Target, a putative gamma-glutamylcyclotransferase (possibly one domain of it): MENKNKLFIYGTLIDPEIQELVWGRKIKGTADILKGYKKSKIKIDGAIYPLIVLSKNGKVEGLVIKVTDDELKKIDKYETDSYKRIEVDLESRKSAWVYVKNY

Starting binder, a 125-residue nanobody: QVQLVESGGGLVQAGGSLRLACIASGRISNLLVVAWFRQAPGKEREFVAAIAWMVGKTYYGESVKGRFTISRDNAKNTVYLQMNRLKPEDTAVYFCAAARNLYGPITSPSGYQFWGQGTQVTVSS

Folding the sequences together gives this model.
Amino acid sequence: MENKNKLFIYGTLIDPEIQELVWGRKIKGTADILKGYKKSKIKIDGAIYPLIVLSKNGKVEGLVIKVTDDELKKIDKYETDSYKRIEVDLESRKSAWVYVKNY
Amino acid sequence: QVQLVESGGGLVQAGGSLRLACIASGRISNLLVVAWFRQAPGKEREFVAAIAWMVGKTYYGESVKGRFTISRDNAKNTVYLQMNRLKPEDTAVYFCAAARNLYGPITSPSGYQFWGQGTQVTVSS
């Protein structure tokens, strides 16, 4: 059950150096698109972070990476309680996790 | 909101050792990295070492590699810098810094949001 989880990333986790700090390795992703969303911003603890919001005609460019269950737990901790994971279908027809605002 | 408090600085003879401590408090569970920087008079802040908060991976500046060791005590939320075989050129104020988000290289001071007050290390010949 190694790298079984697909995760669509569109923000700070795209940076391989951030990946190495969060879960300890660099992952080469595959380019993909999430339709029905657009990039926006959120303020957490005084800092501004990218997020995605529903947008009928929007699209978000990003990467799909494959991660382990343990790596997902580390990513959840990095995203804090301010984001949640949902499962989405990408333009490539892959299903993947994506982090969205946790209301 | 993160507070960092350094301790362990002082005067030591060349060849000696010191151990610096950085105690982190506040909202620290999601820190990305904690690092040590140093600044000698008239010079820019120099990267010394860093530790990834979540996974424990360590990074070292070229001038300290093999002599300094960074580590974390998870139970005490404390990051240590063990400095061995100290040289007069290690004389500086040592700052603990932390980042929740890193905009730029791990070695750049501008990427860190939280800073301690600094602790003086003086290495005499």
């Amino acid at each position: 059950m190694e790298n079984k989880n697909k995760l669509f990333i569109y923000g700070t986790l795209i940076d391989p150096e951030i990946q190495e700090l969060v879960w300890g390795r660099k992952i080469k992703g595959t380019a993909d698109i999430l339709k029905g969303y657009k990039k926006s911003k959120i303020k957490i603890d005084g800092a501004i972070y990218p997020l995605i919001v529903l947008s009928k005609n929007g699209k978000v460019e990003g990467l799909v990476i494959k991660v382990t269950d343990d790596e997902l737990k580390k990513i959840d901790k990095y995203e804090t309680d301010s984001y949640k994971r949902i499962e989405v279908d990408l333009e490539s027809r892959k299903s993947a996790w994506v982090y969205v605002k946790n209301y | 909101q993160v507070q960092l408090v350094e301790s362990g600085g002082g005067l030591v003879q060349a060849g000696g050792s010191l151990r610096l401590a950085c105690i982190a408090s506040g909202r620290i569970s999601n820190l990305l990295v904690v690092a040590w920087f140093r600044q000698a008079p008239g010079k820019e802040r120099e990267f010394v070492a860093a530790i990834a908060w979540m996974v424990g991976k360590t990074y070292y500046g070229e001038s300290v590699k093999g002599r300094f060791t960074i580590s974390r005590d998870n139970a005490k939320n404390t990051v240590y810098l063990q400095m061995n075989r100290l040289k007069p050129e290690d004389t500086a104020v040592y700052f603990c810094a932390a980042a929740r988000n890193l905009y730029g290289p791990i070695t750049s001071p501008s990427g860190y949001q939280f800073w301690g007050q600094g602790t003086q290390v003086t290495v005499s010949s």

The site comprised helical stretches of the target around Leu21 and Tyr78, strand residues including Ile44 and Tyr49, and loop residues including Asp45 and Thr80. The binder approached it with all three complementarity-determining regions (CDRs). Residues were numbered sequentially along each chain, not by an antibody scheme. All structures and binding effects were computed with a model rather than measured.

The first variant changed alanine 52 to tyrosine in CDR2, where the alanine rested against target Leu21. Predicted binding was much weaker. No reliable pose emerged, suggesting that the space beside Leu21 could not accommodate a ring.

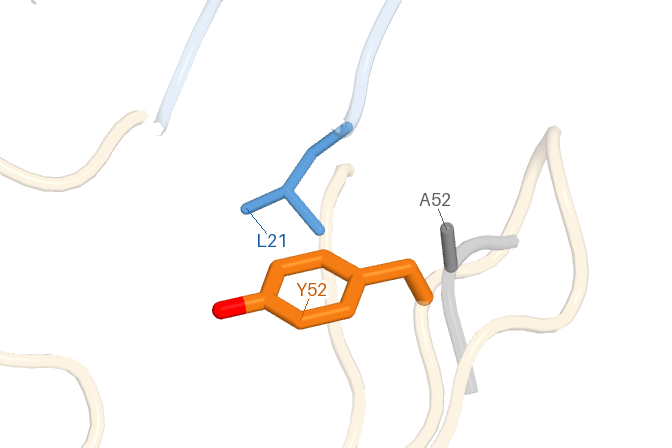
Alanine 52 to tyrosine near target Leu21, with the old side chain in gray, the new one in orange and target residues in blue. Throughout, dashed lines are the polar contacts of just the one model drawn; the discussion ignores those that don't recur across predictions.

Leucine 32 to phenylalanine was paired with isoleucine 106 to threonine. Leu32 in CDR1 lay against target Leu21 and Tyr78, while Ile106 in CDR3 grazed Glu17 and Leu21. The pair was computed to be strongly unfavorable. The binder could not be placed with confidence, and either added bulk or added polarity near Leu21 could have been responsible.

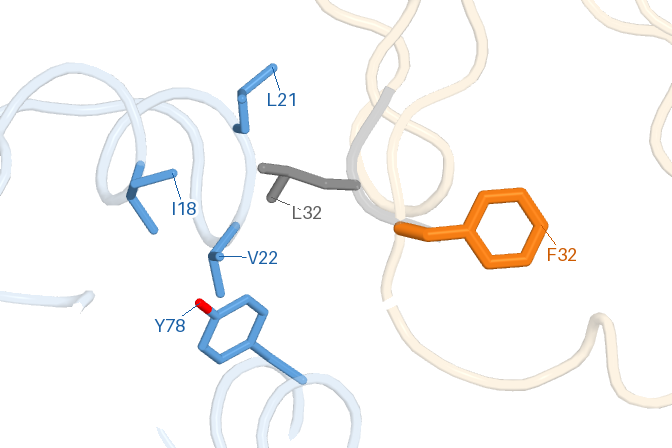
Leucine 32 to phenylalanine, with target Ile18, Leu21, Val22 and Tyr78.

In CDR2, lysine 57 to glutamine accompanied tyrosine 59 to phenylalanine. The lysine formed a salt bridge with target Glu20, and the tyrosine contacted Leu21. Predicted binding was weaker, and the pose was uncertain. Neutral glutamine cannot form a salt bridge, a plausible cause, although the substitutions were not separated.

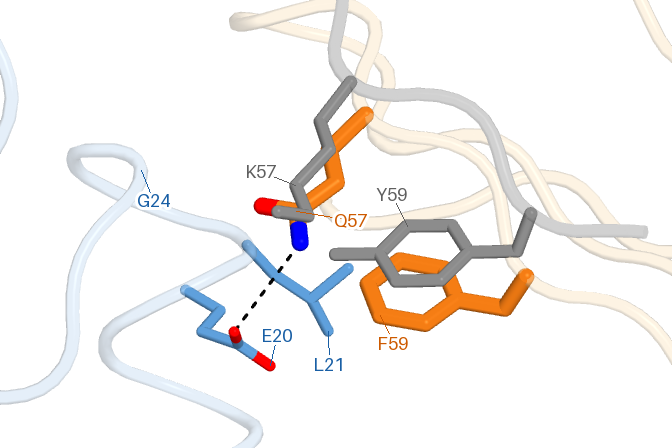
Lysine 57 to glutamine and tyrosine 59 to phenylalanine, with target Glu20, Leu21 and Gly24.

Another variant combined arginine 27 to glycine in CDR1 with tyrosine 59 to arginine. Arg27 had been paired with target Asp45, and Tyr59 had leaned on Leu21. The combination was computed to be unfavorable and gave no dependable pose. Removing a charge pair or placing a charge beside the leucine might each have contributed.

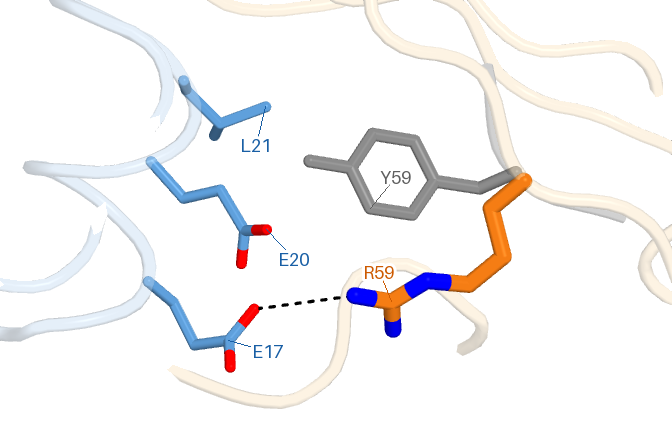
Tyrosine 59 to arginine, with target Glu17, Glu20 and Leu21.

Tyrosine 103 to arginine altered a CDR3 residue that only brushed target Ile48. Predicted binding was essentially unchanged, and the substitution was not kept. The arginine hydrogen-bonded to the Ile48 backbone while binder Val33 lost contact with Leu21, so gain and loss may have canceled.

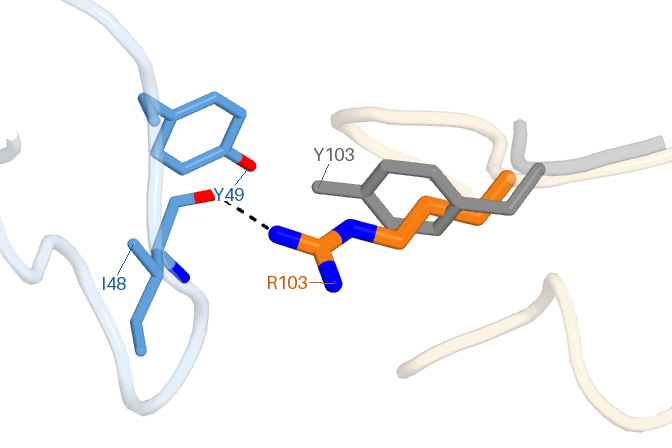
Tyrosine 103 to arginine, with target Ile48 and Tyr49.

Isoleucine 106 to valine shortened a side chain in marginal contact with target Glu17 and Leu21. This was computed to be unfavorable. The valine nonetheless settled against Leu21, so the contacts did not explain the result.

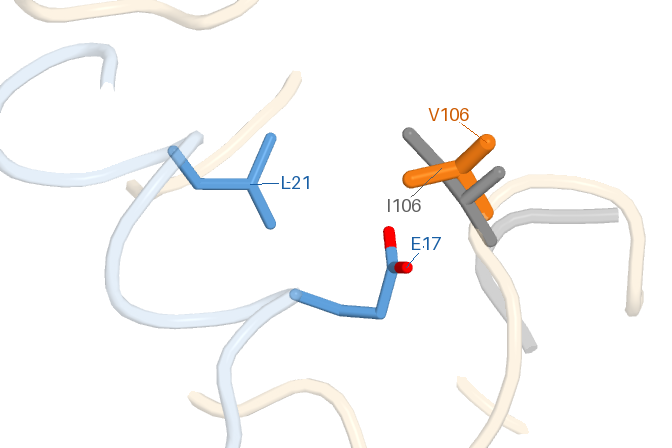
Isoleucine 106 to valine, with target Glu17 and Leu21.

Tyrosine 59 to leucine replaced the ring lying on target Leu21 with a branched aliphatic group. Predicted binding was weaker, with no trustworthy pose. Hydrophobicity alone appeared insufficient here, perhaps because a flat ring covered Leu21 better.

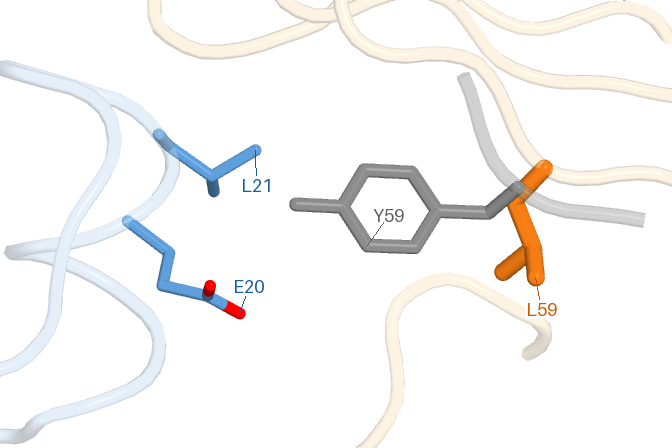
Tyrosine 59 to leucine, with target Glu20 and Leu21.

Asparagine 30 to glycine removed a CDR1 side chain that touched target Thr80. The computed effect was neutral, and the starting design remained the running best. Glycine only skimmed Lys77, Tyr78 and Thr80, implying that the asparagine contact had contributed little.

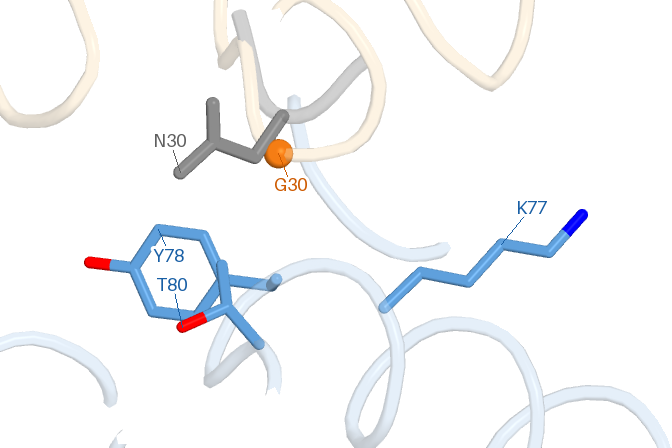
Asparagine 30 to glycine, with target Lys77, Tyr78 and Thr80.

Asparagine 101 to arginine lengthened a CDR3 residue that lay against target Tyr49. The substitution was computed to be favorable, and this variant became the running best. Arginine reached both Tyr49 and Tyr78, probably because its long chain and flat guanidinium group suit aromatic surfaces, and acidic Glu79 nearby may have complemented its charge. Binder Leu32 and Met54 gained contact with Val22, and Ile106 with Leu21. Met54 left Tyr78, and the salt bridge from Arg27 to Asp45 was lost, suggesting that it was dispensable.

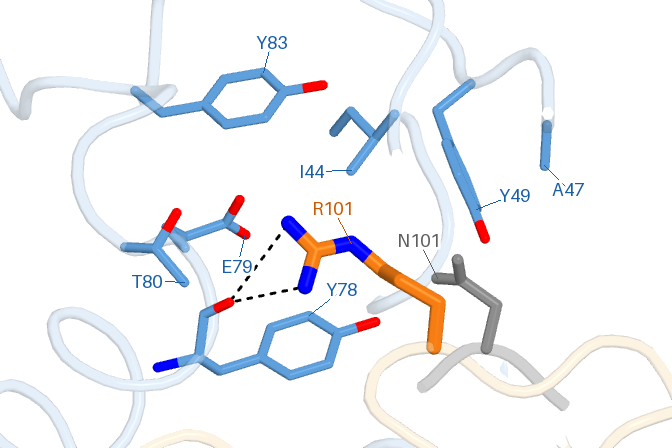
Asparagine 101 to arginine, with target Ile44, Tyr49, Tyr78, Glu79 and Tyr83.

With Arg101 in place, valine 55 to proline was introduced in CDR2, where the valine contacted target Trp23, Gly24 and Lys74. Predicted binding was weaker than for the running best. Proline lay along Leu21, Val22, Trp23 and Gly24 but no longer reached Lys74. That loss, or the constraint proline places on a loop backbone, may have outweighed the new contacts.

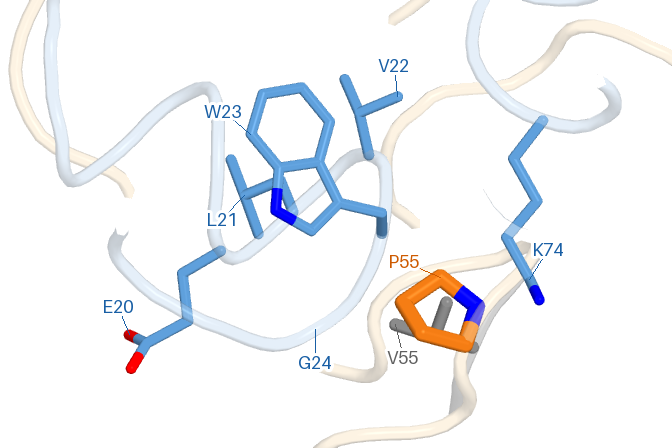
Valine 55 to proline, with target Leu21, Val22, Trp23, Gly24 and Lys74.

Valine 55 to threonine was combined with arginine 101 to glutamine. The valine sat against target Trp23, Gly24 and Lys74, and the arginine against Tyr49 and Tyr78. Together they were computed to be highly unfavorable, and the model found no convincing pose. Losing the arginine's reach and charge was a likely factor, though the polar threonine could have added to the effect.

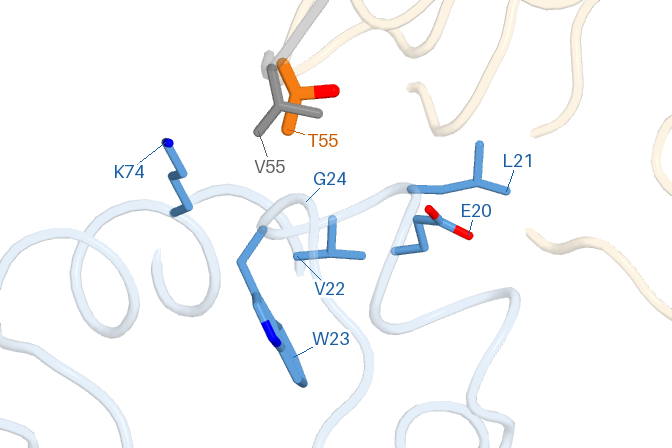
Valine 55 to threonine, with target Trp23, Gly24 and Lys74.

Two CDR1 substitutions followed, asparagine 30 to tyrosine and leucine 32 to threonine. Asn30 touched target Thr80, while Leu32 bridged Leu21, Val22 and Tyr78. Predicted binding was weaker. Tyr30 still met Thr80, but Thr32 retained only Leu21; binder Ile106 also lost Leu21, while Met54 regained Tyr78. The shorter, polar threonine probably filled this hydrophobic patch poorly, although its effect was not isolated.

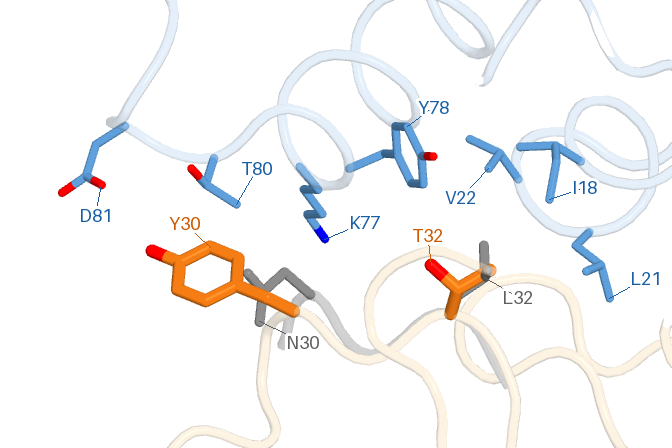
Leucine 32 to threonine and asparagine 30 to tyrosine, with target Leu21, Val22, Tyr78 and Thr80.

Alanine 52 to tryptophan exchanged the methyl group facing target Leu21 for an indole. Predicted binding was far weaker, and no pose could be assigned reliably. As with tyrosine, crowding was the likely cause.

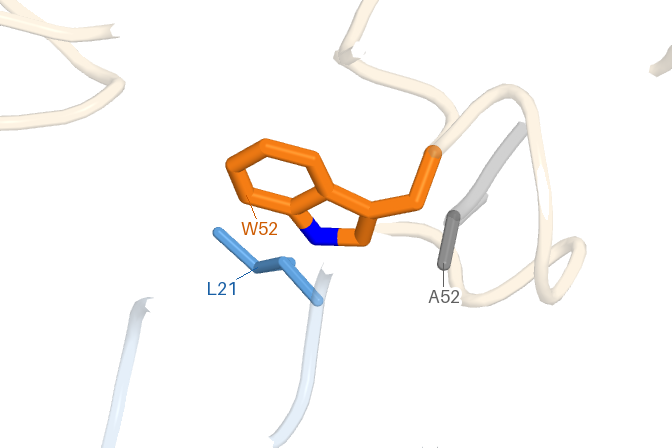
Alanine 52 to tryptophan, with target Leu21.

Leucine 32 to phenylalanine was then tested with alanine 52 to phenylalanine. Both original residues contacted target Leu21, and Leu32 also met Val22 and Tyr78. The variant was computed to be strongly unfavorable and lacked a credible pose. This fitted the apparent shortage of room at position 52, but left the separate effect of Phe32 unknown.

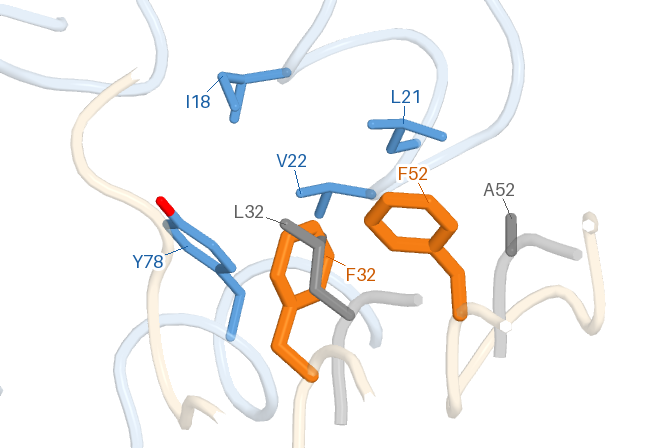
Leucine 32 to phenylalanine and alanine 52 to phenylalanine, with target Ile18, Leu21, Val22 and Tyr78.

Valine 55 to threonine was also paired with leucine 102 to tyrosine. Val55 contacted target Trp23, Gly24 and Lys74, whereas Leu102 in CDR3 grazed Ile18 and Leu21. Predicted binding was weaker. Tyr102 lay against Ile18 and binder Arg101 reached Ile44, but Thr55 kept only Trp23. A hydroxyl in place of a valine methyl may have loosened this contact, though the tyrosine could have shared responsibility.

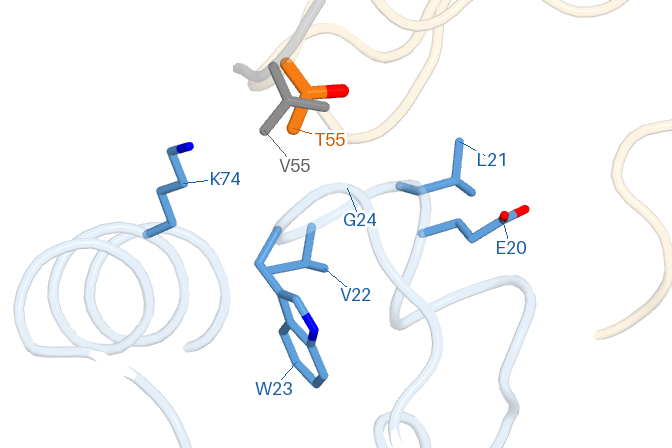
Valine 55 to threonine, with target Trp23, Gly24 and Lys74.

Tyrosine 59 to phenylalanine was combined with leucine 102 to arginine. The tyrosine rested on target Leu21, and the leucine lightly touched Ile18 and Leu21. Predicted binding was stronger, and both substitutions entered the running best. Phe59 preserved the ring on Leu21, and Arg102 lay against Ile18. Elsewhere in the binder, Arg101 reached Ile44, Ile106 contacted Glu17 and formed a backbone hydrogen bond to it, and Val55 lost Gly24. CDR3 may have seated more closely, helped by added positive charge at an acidic site, but neither substitution could be credited alone.

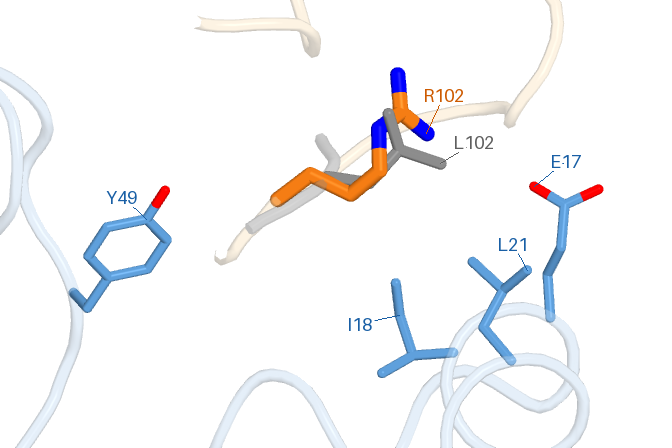
Leucine 102 to arginine, with target Glu17, Ile18, Leu21 and Tyr49.

On that background, methionine 54 to leucine in CDR2 was joined by glutamine 113 to alanine in CDR3. Met54 contacted target Val22, Lys74 and Lys77, and Gln113 lay against Asp45. The pair was computed to be favorable and was carried into the running best. Leu54 retained only Lys77, Ala113 scarcely reached Asp45, and binder Lys57 lay less closely against Glu20 while keeping its salt bridge. Binder Phe114 now met Asp45, possibly using room vacated by the glutamine. These mostly reduced contacts did not readily explain the gain.

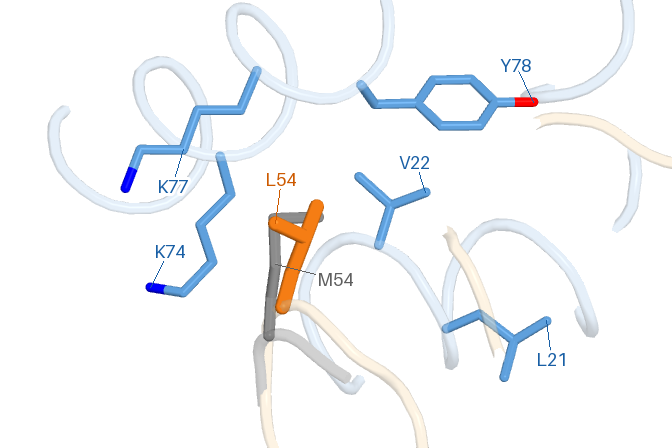
Methionine 54 to leucine, with target Val22, Lys74 and Lys77.

Alanine 52 to valine was tested with arginine 102 to methionine. Ala52 sat against target Leu21, while Arg102 by then only skirted Thr12, Ile18 and Tyr49. Predicted binding was much weaker. Val52 still contacted Leu21 and Met102 made only glancing contacts, but binder Val33 lost Leu21 and Ile106 lost its backbone hydrogen bond to Glu17. Even modest bulk at position 52 may have displaced the binder, although removing the arginine's charge could also have mattered.

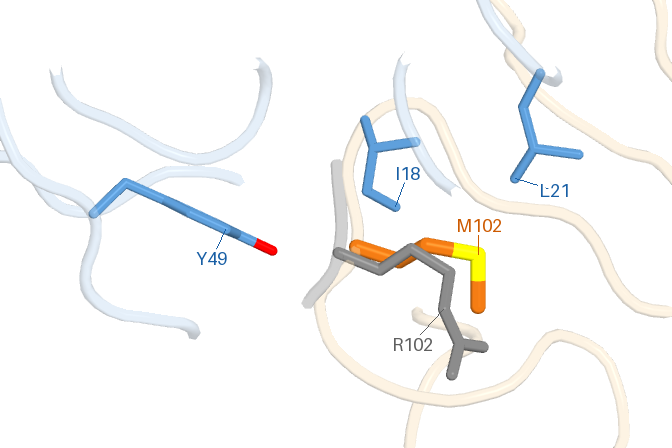
Arginine 102 to methionine, with target Ile18, Leu21 and Tyr49.

The best design overall carried Leu54, Phe59, Arg101, Arg102 and Ala113. Its predicted binding was much stronger than that of the starting nanobody, and its interface was modelled with confidence.

Final binder: QVQLVESGGGLVQAGGSLRLACIASGRISNLLVVAWFRQAPGKEREFVAAIAWLVGKTFYGESVKGRFTISRDNAKNTVYLQMNRLKPEDTAVYFCAAARRRYGPITSPSGYAFWGQGTQVTVSS

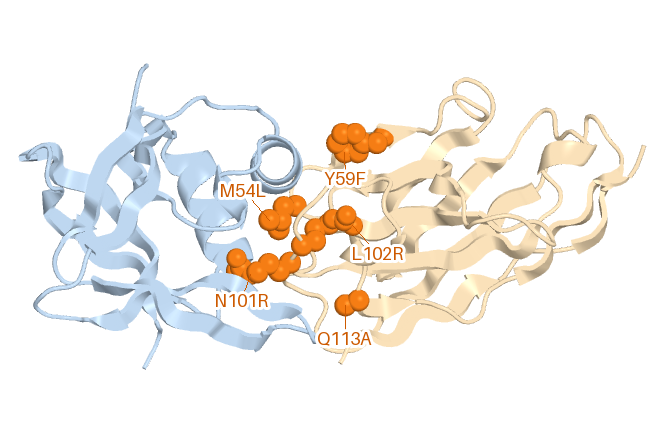
The final complex, with the target in pale blue, the binder in pale orange and side chains differing from the start as orange spheres.

Overall, the predictions favored a close-fitting hydrophobic surface around target Leu21, supplied by binder Leu32, Val33, Ala52, Phe59 and Ile106. Within it they favored a very small side chain at position 52, an aromatic ring at 59 and isoleucine over valine at 106. Beside it, binder Val55 covered Trp23 and Lys74, and Leu54 met Lys77.

The predictions also favored a long, positively charged side chain at position 101, the only position where a lone substitution strengthened predicted binding. In the final model, Arg101 lay among target Thr12, Ile44, Tyr49, Tyr78 and Tyr83, hydrogen-bonded to Thr12, Tyr49 and Tyr78, and formed a salt bridge with Glu79. Binder Lys57 and Arg100 paired with Glu20 and Asp45, and Tyr103 lay on Thr12, Tyr49 and Pro50. Arg102 and Ala113 were supported only in combination with other substitutions, while glycine at 30 and arginine at 103 were tolerated without benefit.

The models argued most clearly against rings at position 52, and also against proline at 55 and leucine at 59. On the less certain evidence of paired substitutions, they disfavored valine at 52, phenylalanine at 32, arginine at 59, threonine at 32, 55 or 106, and removal of the positive charge at 57, 101 or 102.